# Interface edits in an antibody Fv against ferrous iron transport protein A

The target was ferrous iron transport protein A from Neobittarella massiliensis.

Target sequence: MRAKELPARTLRDLRPGQSGRVGEVGGSGPLRTRLLELGLTPGVRVLVKKVAPFGDPIEISLRGYVLSLRKSQAQEITLAGR

Starting Fv, numbered sequentially along each chain: VH: QVQLQESGPGLVKPSETLSLTCTVSGGSISSIGVYWGWIRQPPGKGLEWIGSIDYDGTAYYNPSLKSRVTISVDTSKNQFSLKMNSMTAADTAVYYCARQEVVPVPGGRGPRTSGFDYWGQGTLVTVSS VL: QSALTQPPSVSGAPGQRVAISCTGSSAFAGEPFYVHWYQQLPRTAPKLLIYGNSNRASGVPDRFSGSQSGTSASLVITGLQPEDEADYFCQSADSSQGVLVFGTGTKVTVL

Structure prediction before any mutation:
């Protein structure tokens, strides 16, 4: 019997093919600054394209381009409620 | 229901190249979040991951084999293939193709790759003069 | 480098409990350890039993269960039956080296 899935709370929780909007960007100053520089800003829509067969990294699409995140980076980015 | 079937020669001479094809039926090779893998098993021994590929051609290889392995995908034929150069007797094994997908992990820790949930029946490849 | 070690064999009488360990080398320390388990009946392909440490694959009986602690995982078979006689493999990923790793394998014998 499969355990009940919890709602996605951060970018890390999205599955391949799912999208969400960025809510808050957390993390330390340098990490937060780097994530914002990559275009992960409040309100942007992000699509998770794929996850490597090892479970990390996560390839995402946003703003017309593609980038890869580690799960440790993705967990710092909350999803907006809509 | 997804089914996988290996095809190719059962006998390869030393130093030659192995070429195998896996045909996927009952489902599309172009499934999002899915990897198509090759795994081998020498007779009476354990399993070794060779490599995996997704439908857009992104491939990953076991570092121990990477220099002589190429995996490719042909979405129009619903197939993926293995090419392994410079075969030796140590490469004699049953070769399996298999499917792996990203699945939710209970407890809300985000998606992880699953194990290999569908396997072909396997094909024995013998390397002999 | 990355290795998953299992006992070569375990045995039990029908109805009994057997456990199979899967111990990761130090290469698995420092990251979450997720293990999948496969059953391989004689002359057949492996079949997925347990994924993500403790989740049974579709159609797998409740007598099969999995658990994990640290860099070790365990497959437990309760109510052992003759058809459980098979080889069992664990499998995990080393994402830092980019490799999927299978365990050394355990033969379960039903006495």
């Amino acid at each position: 019997m499969r355990a009940k899935e919890l709602p996605a709370r951060t970018l890390r929780d999205l599955r391949p093919g799912q999208s969400g909007r960025v809510g808050e960007v957390g993390g330390s100053g340098p990490l937060r600054t780097r994530l914002l520089e990559l275009g992960l800003t409040p309100g942007v829509r992000v699509l998770v394209k794929k996850v490597a067969p090892f479970g990390d990294p996560i390839e995402i699409s946003l703003r017309g381009y593609v980038l890869s995140l580690r799960k440790s980076q993705a967990q710092e980015i909350t999803l907006a409620g809509r | 229901q997804v089914q996988l079937q290996e095809s190719g020669p059962g006998l390869v001479k030393p130093s030659e190249t192995l070429s195998l094809t896996c045909t996927v039926s009952g489902g599309s090779i172009s499934s999002i979040g899915v990897y198509w893998g090759w795994i081998r098993q020498p007779p009476g021994k354990g399993l070794e991951w060779i490599g995996s590929i997704d439908y857009d051609g992104t491939a990953y290889y076991n570092p121990s084999l990477k220099s002589r392995v190429t995996i490719s995908v042909d979405t129009s034929k619903n197939q993926f293939s293995l090419k392994m150069n410079s075969m030796t007797a140590a490469d004699t094994a049953v070769y399996y193709c298999a499917r792996q997908e990203v699945v939710p992990v209970p407890g809300g820790r985000g998606p992880r790759t699953s194990g290999f949930d569908y396997w072909g029946q396997g094909t024995l490849v013998t390397v002999s003069s | 480098q990355s290795a998953l070690t299992q006992p070569p064999s375990v045995s039990g009488a029908p109805g009994q409990r057997v456990a199979i360990s899967c111990t990761g080398s130090s290469a698995f320390a420092g990251e979450p350890f997720y293990v999948h388990w496969y059953q391989q009946l004689p002359r057949t392909a492996p079949k997925l039993l347990i994924y993500g440490n403790s989740n049974r694959a579709s159609g797998v009986p409740d007598r099969f269960s999995g658990s994990q602690s640290g860099t070790s995982a365990s497959l437990v078979i309760t109510g052992l039956q003759p058809e459980d006689e098979a080889d069992y493999f664990c499998q995990s990923a080393d994402s830092s080296q980019g490799v999927l790793v299978f365990g050394t394998g355990t033969k379960v014998t039903v006495l």

All structures and binding effects reported here were predicted by computation, and none was measured.

## Trial 1: VL G98I

The predicted consequence of VL G98I, in CDR-L3, was greatly weakened binding. The glycine had only grazed target F54, and with isoleucine the complex could not be modelled reliably. A side chain branched so near the backbone may have suited this loop poorly. The starting design remained the running best.

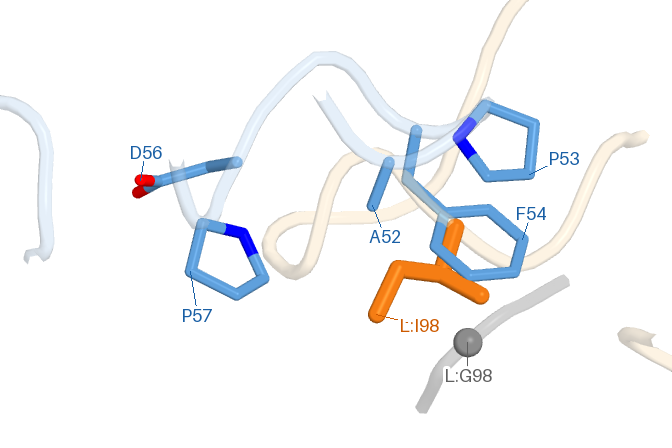
VL G98I near target F54, with the variant overlaid on the earlier pose (old side chain gray, new one orange, target residues blue). Here and below, any dashes link polar atoms that lie close in one sampled model; the text counts only contacts that most of the models share.

## Trial 2: VH V102N and VL S95V

Together, VH V102N and VL S95V were expected to improve binding. In CDR-H3, asparagine kept the valine's contact with target P16 but not with V51. In CDR-L3, valine packed against target F54 and D56, which serine had hardly reached. VH R109 gained contact with target L6, while VH T113 lost its hydrogen bond to the target P53 backbone. Better nonpolar cover of F54 may have helped, but neither edit was tested alone. Both entered the running best.

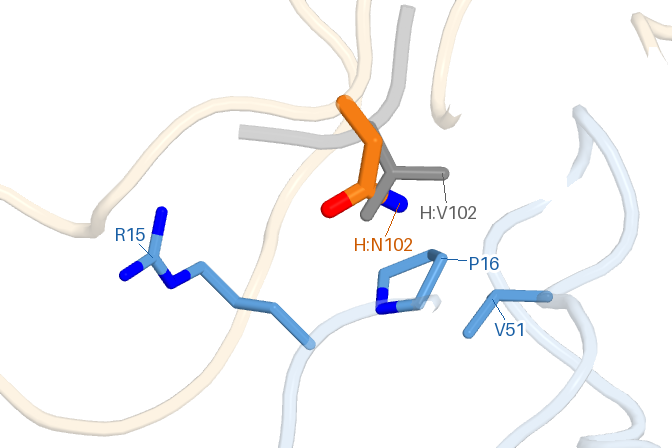
VH V102N beside target R15, P16 and V51.

## Trial 3: VH D56Y

Predicted binding after VH D56Y was much weaker. This CDR-H2 aspartate had formed a salt bridge with target K50, and the variant had no dependable pose. Tyrosine removed the negative charge and added bulk beside the lysine, either of which could have been costly. The aspartate was kept.

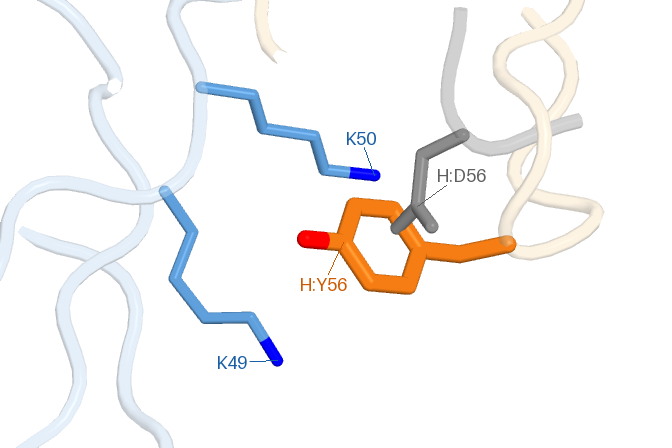
VH D56Y beside target K49 and K50.

## Trial 4: VH Y60R and VL V95S

For VH Y60R with the reversion VL V95S, computed binding to the target was far lower. The CDR-H2 tyrosine had lain against target P53 and F54, and the valine against F54 and D56. No credible complex emerged. Both edits put polar groups beside a nonpolar patch, a plausible cause that could not be divided between them. Neither was retained.

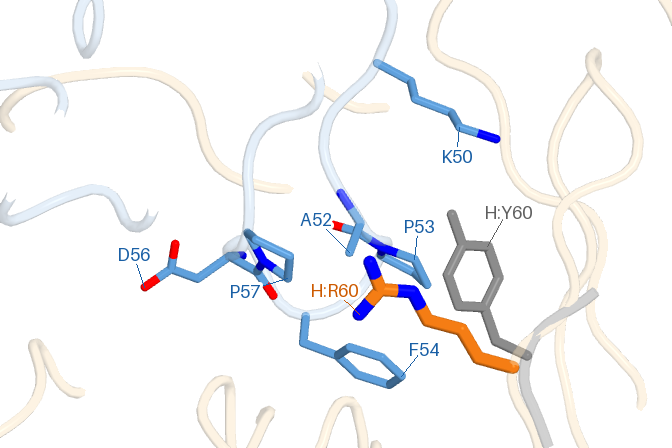
VH Y60R near target A52, P53 and F54, with the variant overlaid on the earlier pose.

## Trial 5: VH R109A

The modelled consequence of VH R109A was sharply weakened binding. This CDR-H3 arginine had packed against target L6, R9 and D13 and hydrogen-bonded to the P7 backbone. Alanine only brushed target R12 and D13. The arginine's reach and hydrogen bonding apparently outweighed any repulsion from target R9, and it was kept.

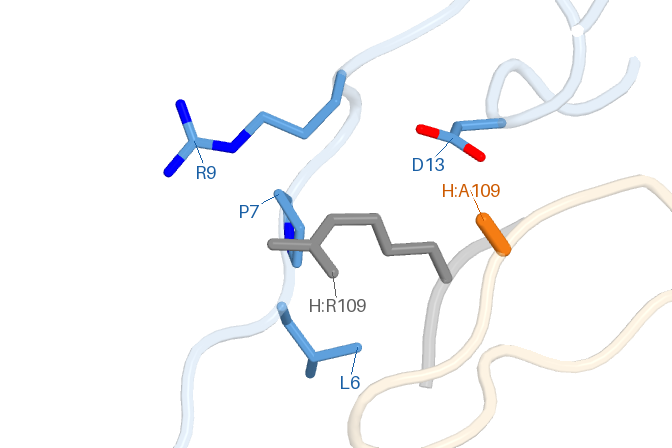
VH R109A near target L6, P7, R9 and D13.

## Trial 6: VH Y35F

VH Y35F, in CDR-H1, was expected to weaken binding. Phenylalanine still rested on target A52 and P53, but lost both the packing on V51 and the hydrogen bond to its backbone. VH P111 also lost contact with target D13. Since only a hydroxyl was removed, that hydrogen bond probably mattered. The running best was unchanged.

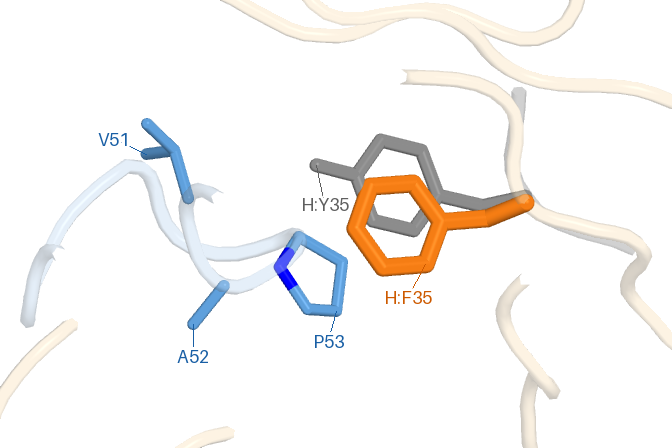
VH Y35F beside target V51, A52 and P53.

## Trial 7: VL G98Q

Predicted binding after VL G98Q was stronger. Glutamine packed against target F54, where glycine had made only marginal contact. VH V103 gained contact with target R2, while VH N102 and P111 lost theirs with target P16 and D13, respectively. Unlike isoleucine, glutamine is slender near the backbone, which may have let it reach F54 without crowding. The edit joined the running best.

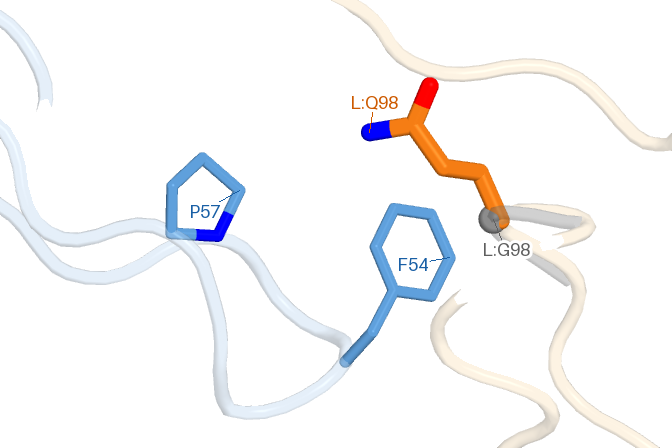
VL G98Q beside target F54 and P57.

## Trial 8: VH Y35L

For VH Y35L, modelled binding to the target was much lower. Leucine kept contact with target P53 but lost A52 and the hydrogen bond to the V51 backbone. VL V95 lost contact with target D56, and VH D56 came near the like-charged target E59. The larger penalty than with phenylalanine suggested that the ring mattered as well as the hydrogen bond. The edit was discarded.

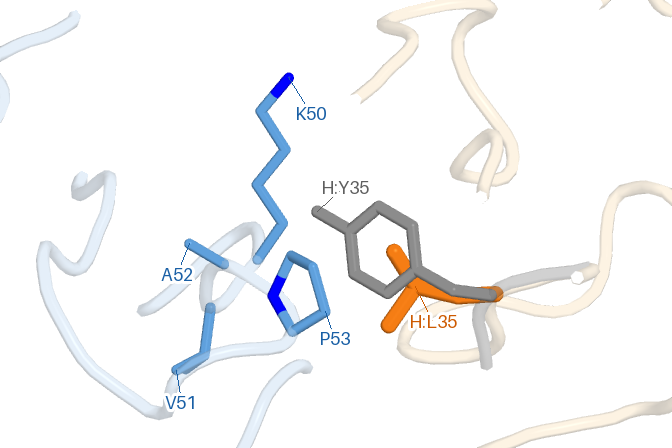
VH Y35L beside target K50, V51, A52 and P53.

## Trial 9: VH Y35F and VL A93V

The computed consequence of VH Y35F with VL A93V was severely weakened binding. Phenylalanine again lacked the bond to target V51. In CDR-L3, the new valine contacted target F54 as alanine had, but VL V95 no longer did. VH Q100 also lost a hydrogen bond to the target P53 backbone. Y35F alone had cost less on an earlier design, so crowding by A93V may have added to the loss, though that edit was not isolated. Neither was kept.

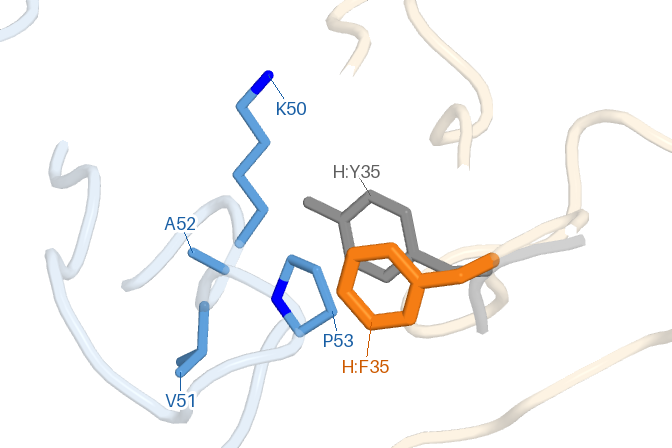
VH Y35F in this variant, beside target K50, V51, A52 and P53.

## Trial 10: VH R109G

VH R109G was expected to weaken binding. The arginine's packing on target L6 and D13 and its hydrogen bond to P7 gave way to a backbone hydrogen bond with target R12. Glycine's flexibility may have allowed this partial compensation, which would explain a milder loss than with alanine. The arginine stayed.

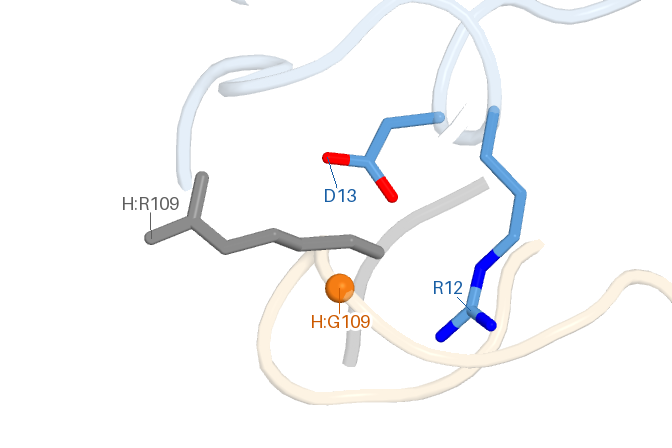
VH R109G near target R12 and D13, with the old binder overlaid on the new pose.

## Trial 11: VL Q98Y

Predicted binding after VL Q98Y was weaker. Both side chains packed against target F54, so the local contacts did not explain the difference. Farther away, VH V103 lost contact with target R2, and VH R112 approached the like-charged target K71, perhaps an indirect effect of the bulkier ring. Glutamine was retained.

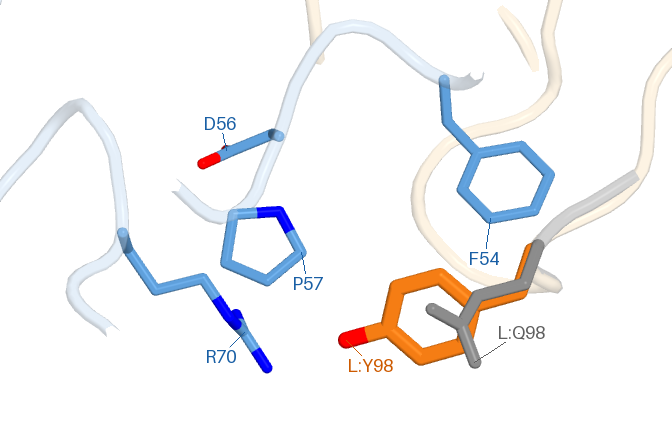
VL Q98Y near target F54, D56, P57 and R70.

## Trial 12: VH G33Y and VH R109T

For VH G33Y with VH R109T, computed binding to the target was far lower. The CDR-H1 glycine had just skimmed target P16, while the arginine had engaged target L6, P7 and D13. The variant could not be placed with confidence. Losing the arginine fitted the earlier results, but the tyrosine's added bulk could also have contributed. Both edits were dropped.

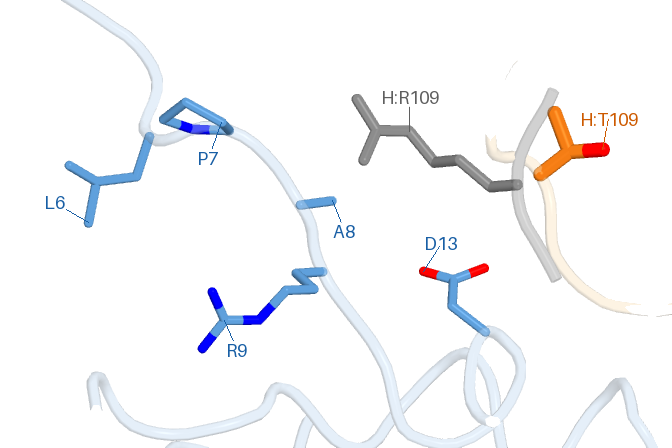
VH R109T near target L6, P7, R9 and D13.

## Trial 13: VH R109L

The predicted consequence of VH R109L was greatly weakened binding. Leucine lost the arginine's contacts with target L6, P7 and D13 and made only slight contact with R12. VH N102 gained packing and a hydrogen bond at target V51, without making up the loss. Nonpolar bulk appeared to be no substitute for a long side chain with a polar tip. The running best stood.

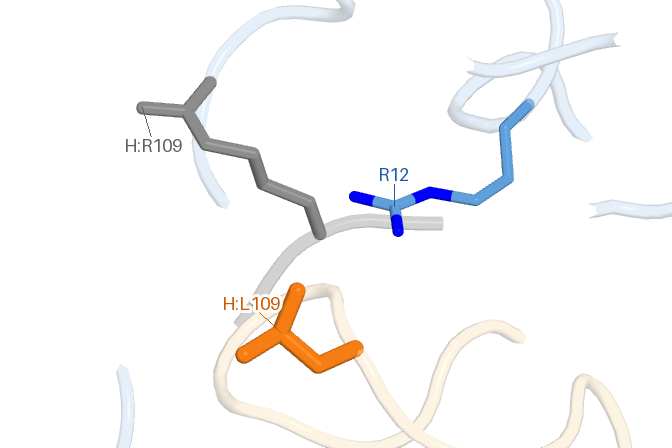
VH R109L near target R12, with the old binder overlaid on the new pose.

## Trial 14: VH P104T

VH P104T, in CDR-H3, was expected to improve binding. Proline had packed only against target E5. Threonine kept that contact, added R15, paired its backbone with that of target M1 and hydrogen-bonded to the A3 backbone. VH N102 gained packing on target V51 and a bond to the A52 backbone, while VH V103 moved from target R2 to M1. VH Y35 lost contact with target A52, and VH Q100 its bond to P53. Replacing proline freed a backbone NH and supplied a hydroxyl, which probably helped the loop engage the target's N-terminal segment. The edit was carried into the running best.

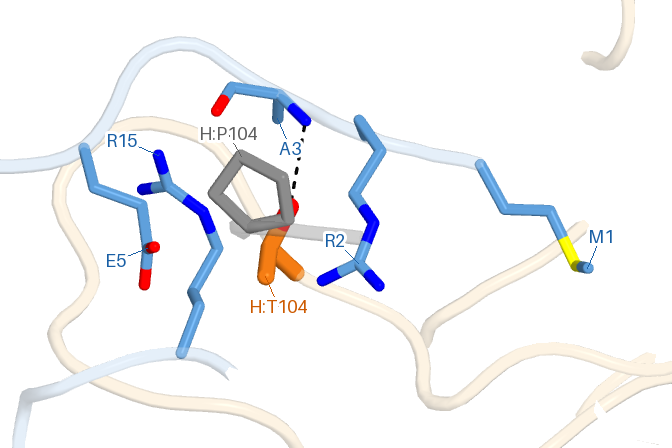
VH P104T beside target M1, R2, A3, E5 and R15.

## Trial 15: VH N102V and VH P111D

Modelled binding after VH N102V and VH P111D was weaker. Valine kept contact with target V51 but lost the hydrogen bond to A52. The CDR-H3 proline had packed on target R15 and V51 and made a backbone hydrogen bond to K71, whereas aspartate formed salt bridges with R12 and K71. The pose shifted, and VH T104 lost its bonds to target M1 and A3. The new charge pairs apparently did not repay these losses, although the two edits could not be separated. Neither was adopted.

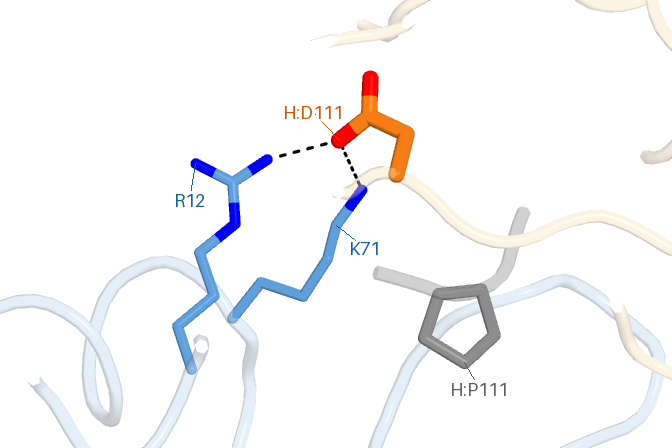
VH P111D near target R12 and K71, with the old binder overlaid on the new pose.

## Trial 16: VH Y35W and VH G110N

For VH Y35W with VH G110N, predicted binding to the target was roughly steady. Tryptophan, also an aromatic hydrogen-bond donor, kept the bond to target V51 and extended the packing from P53 to K50 and A52. In CDR-H3, asparagine traded glycine's backbone bond with target E5 for packing on R12 and a hydrogen bond to K71. VH V103 and T104 lost their hold on target M1, and VH N102 its bond to A52. Gains and losses may have cancelled, and the running best was unchanged.

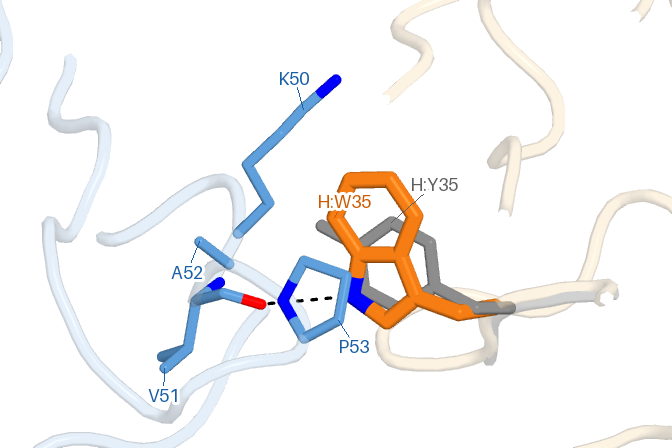
VH Y35W beside target K50, V51, A52 and P53.

## Trial 17: VH T113F and VL L100F

The computed consequence of VH T113F with VL L100F was weakened binding. In CDR-H3, a hydrogen bond to the target F54 backbone was replaced by packing on that residue. In CDR-L3, phenylalanine contacted target P53 and F54 as leucine had. VL A93 lost contact with target F54, and VH N102 lost V51 while gaining a bond to the P53 backbone. Two extra rings may have overfilled the site, and neither edit was kept.

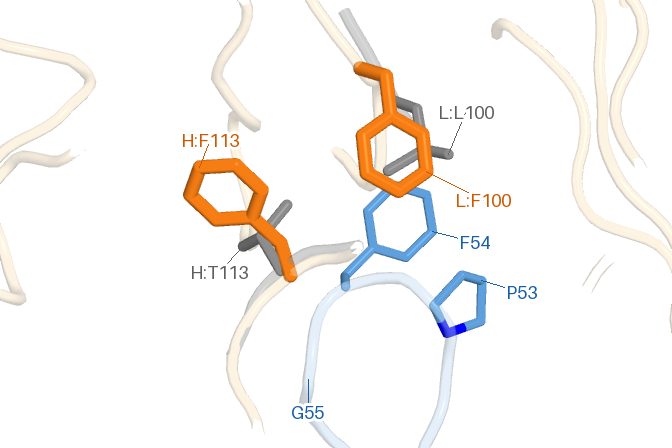
VH T113F and VL L100F around target P53, F54 and G55.

## The resulting design

The best design overall came from trial 14 and carried VH V102N, VH P104T, VL S95V and VL G98Q. Its interface was modelled with confidence, and its predicted binding was far stronger than that of the starting Fv.

Final sequence: VH: QVQLQESGPGLVKPSETLSLTCTVSGGSISSIGVYWGWIRQPPGKGLEWIGSIDYDGTAYYNPSLKSRVTISVDTSKNQFSLKMNSMTAADTAVYYCARQENVTVPGGRGPRTSGFDYWGQGTLVTVSS VL: QSALTQPPSVSGAPGQRVAISCTGSSAFAGEPFYVHWYQQLPRTAPKLLIYGNSNRASGVPDRFSGSQSGTSASLVITGLQPEDEADYFCQSADVSQQVLVFGTGTKVTVL

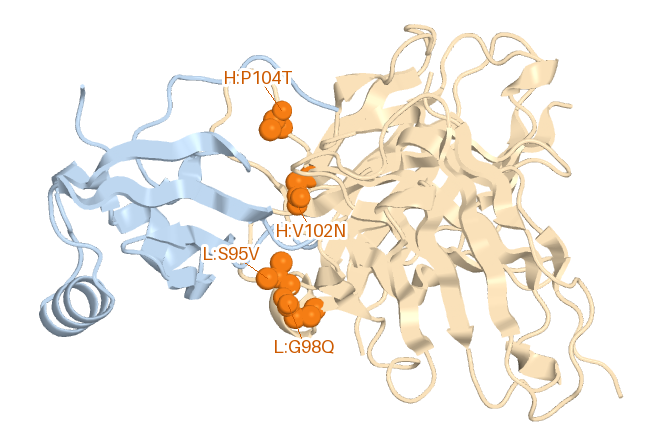
The whole final complex, with the target pale blue, the binder pale orange and side chains that differ from the start as orange spheres.

## What the predictions favored

Around target P53 and F54, the predictions favored close packing by aromatic VH W49 and Y60, small VL A93, aliphatic VL L100 and slender VL Q98. VL V95 arrived in an improving pair but made no clear contact in the final model. At VH 35 they favored an aromatic donor for the target V51 backbone: tyrosine, or possibly tryptophan. Target K50 was met by acidic VH D54 and D56 and the hydroxyl of VH T58.

In CDR-H3, they favored arginine at VH 109, reaching target L6, P7 and D13, and threonine over proline at VH 104, bonding to target M1 and A3. Small polar VH N102 and T113 bonded to the target backbone at A52 and F54.

The predictions disfavored replacing VH R109, removing the donor at VH 35, substituting tyrosine for VH D56, and placing isoleucine or tyrosine at VL 98. Less certainly, since these edits came in pairs, they disfavored arginine at VH 60, further bulk around target F54, and salt bridges gained at the expense of CDR-H3 hydrogen bonds to the target backbone.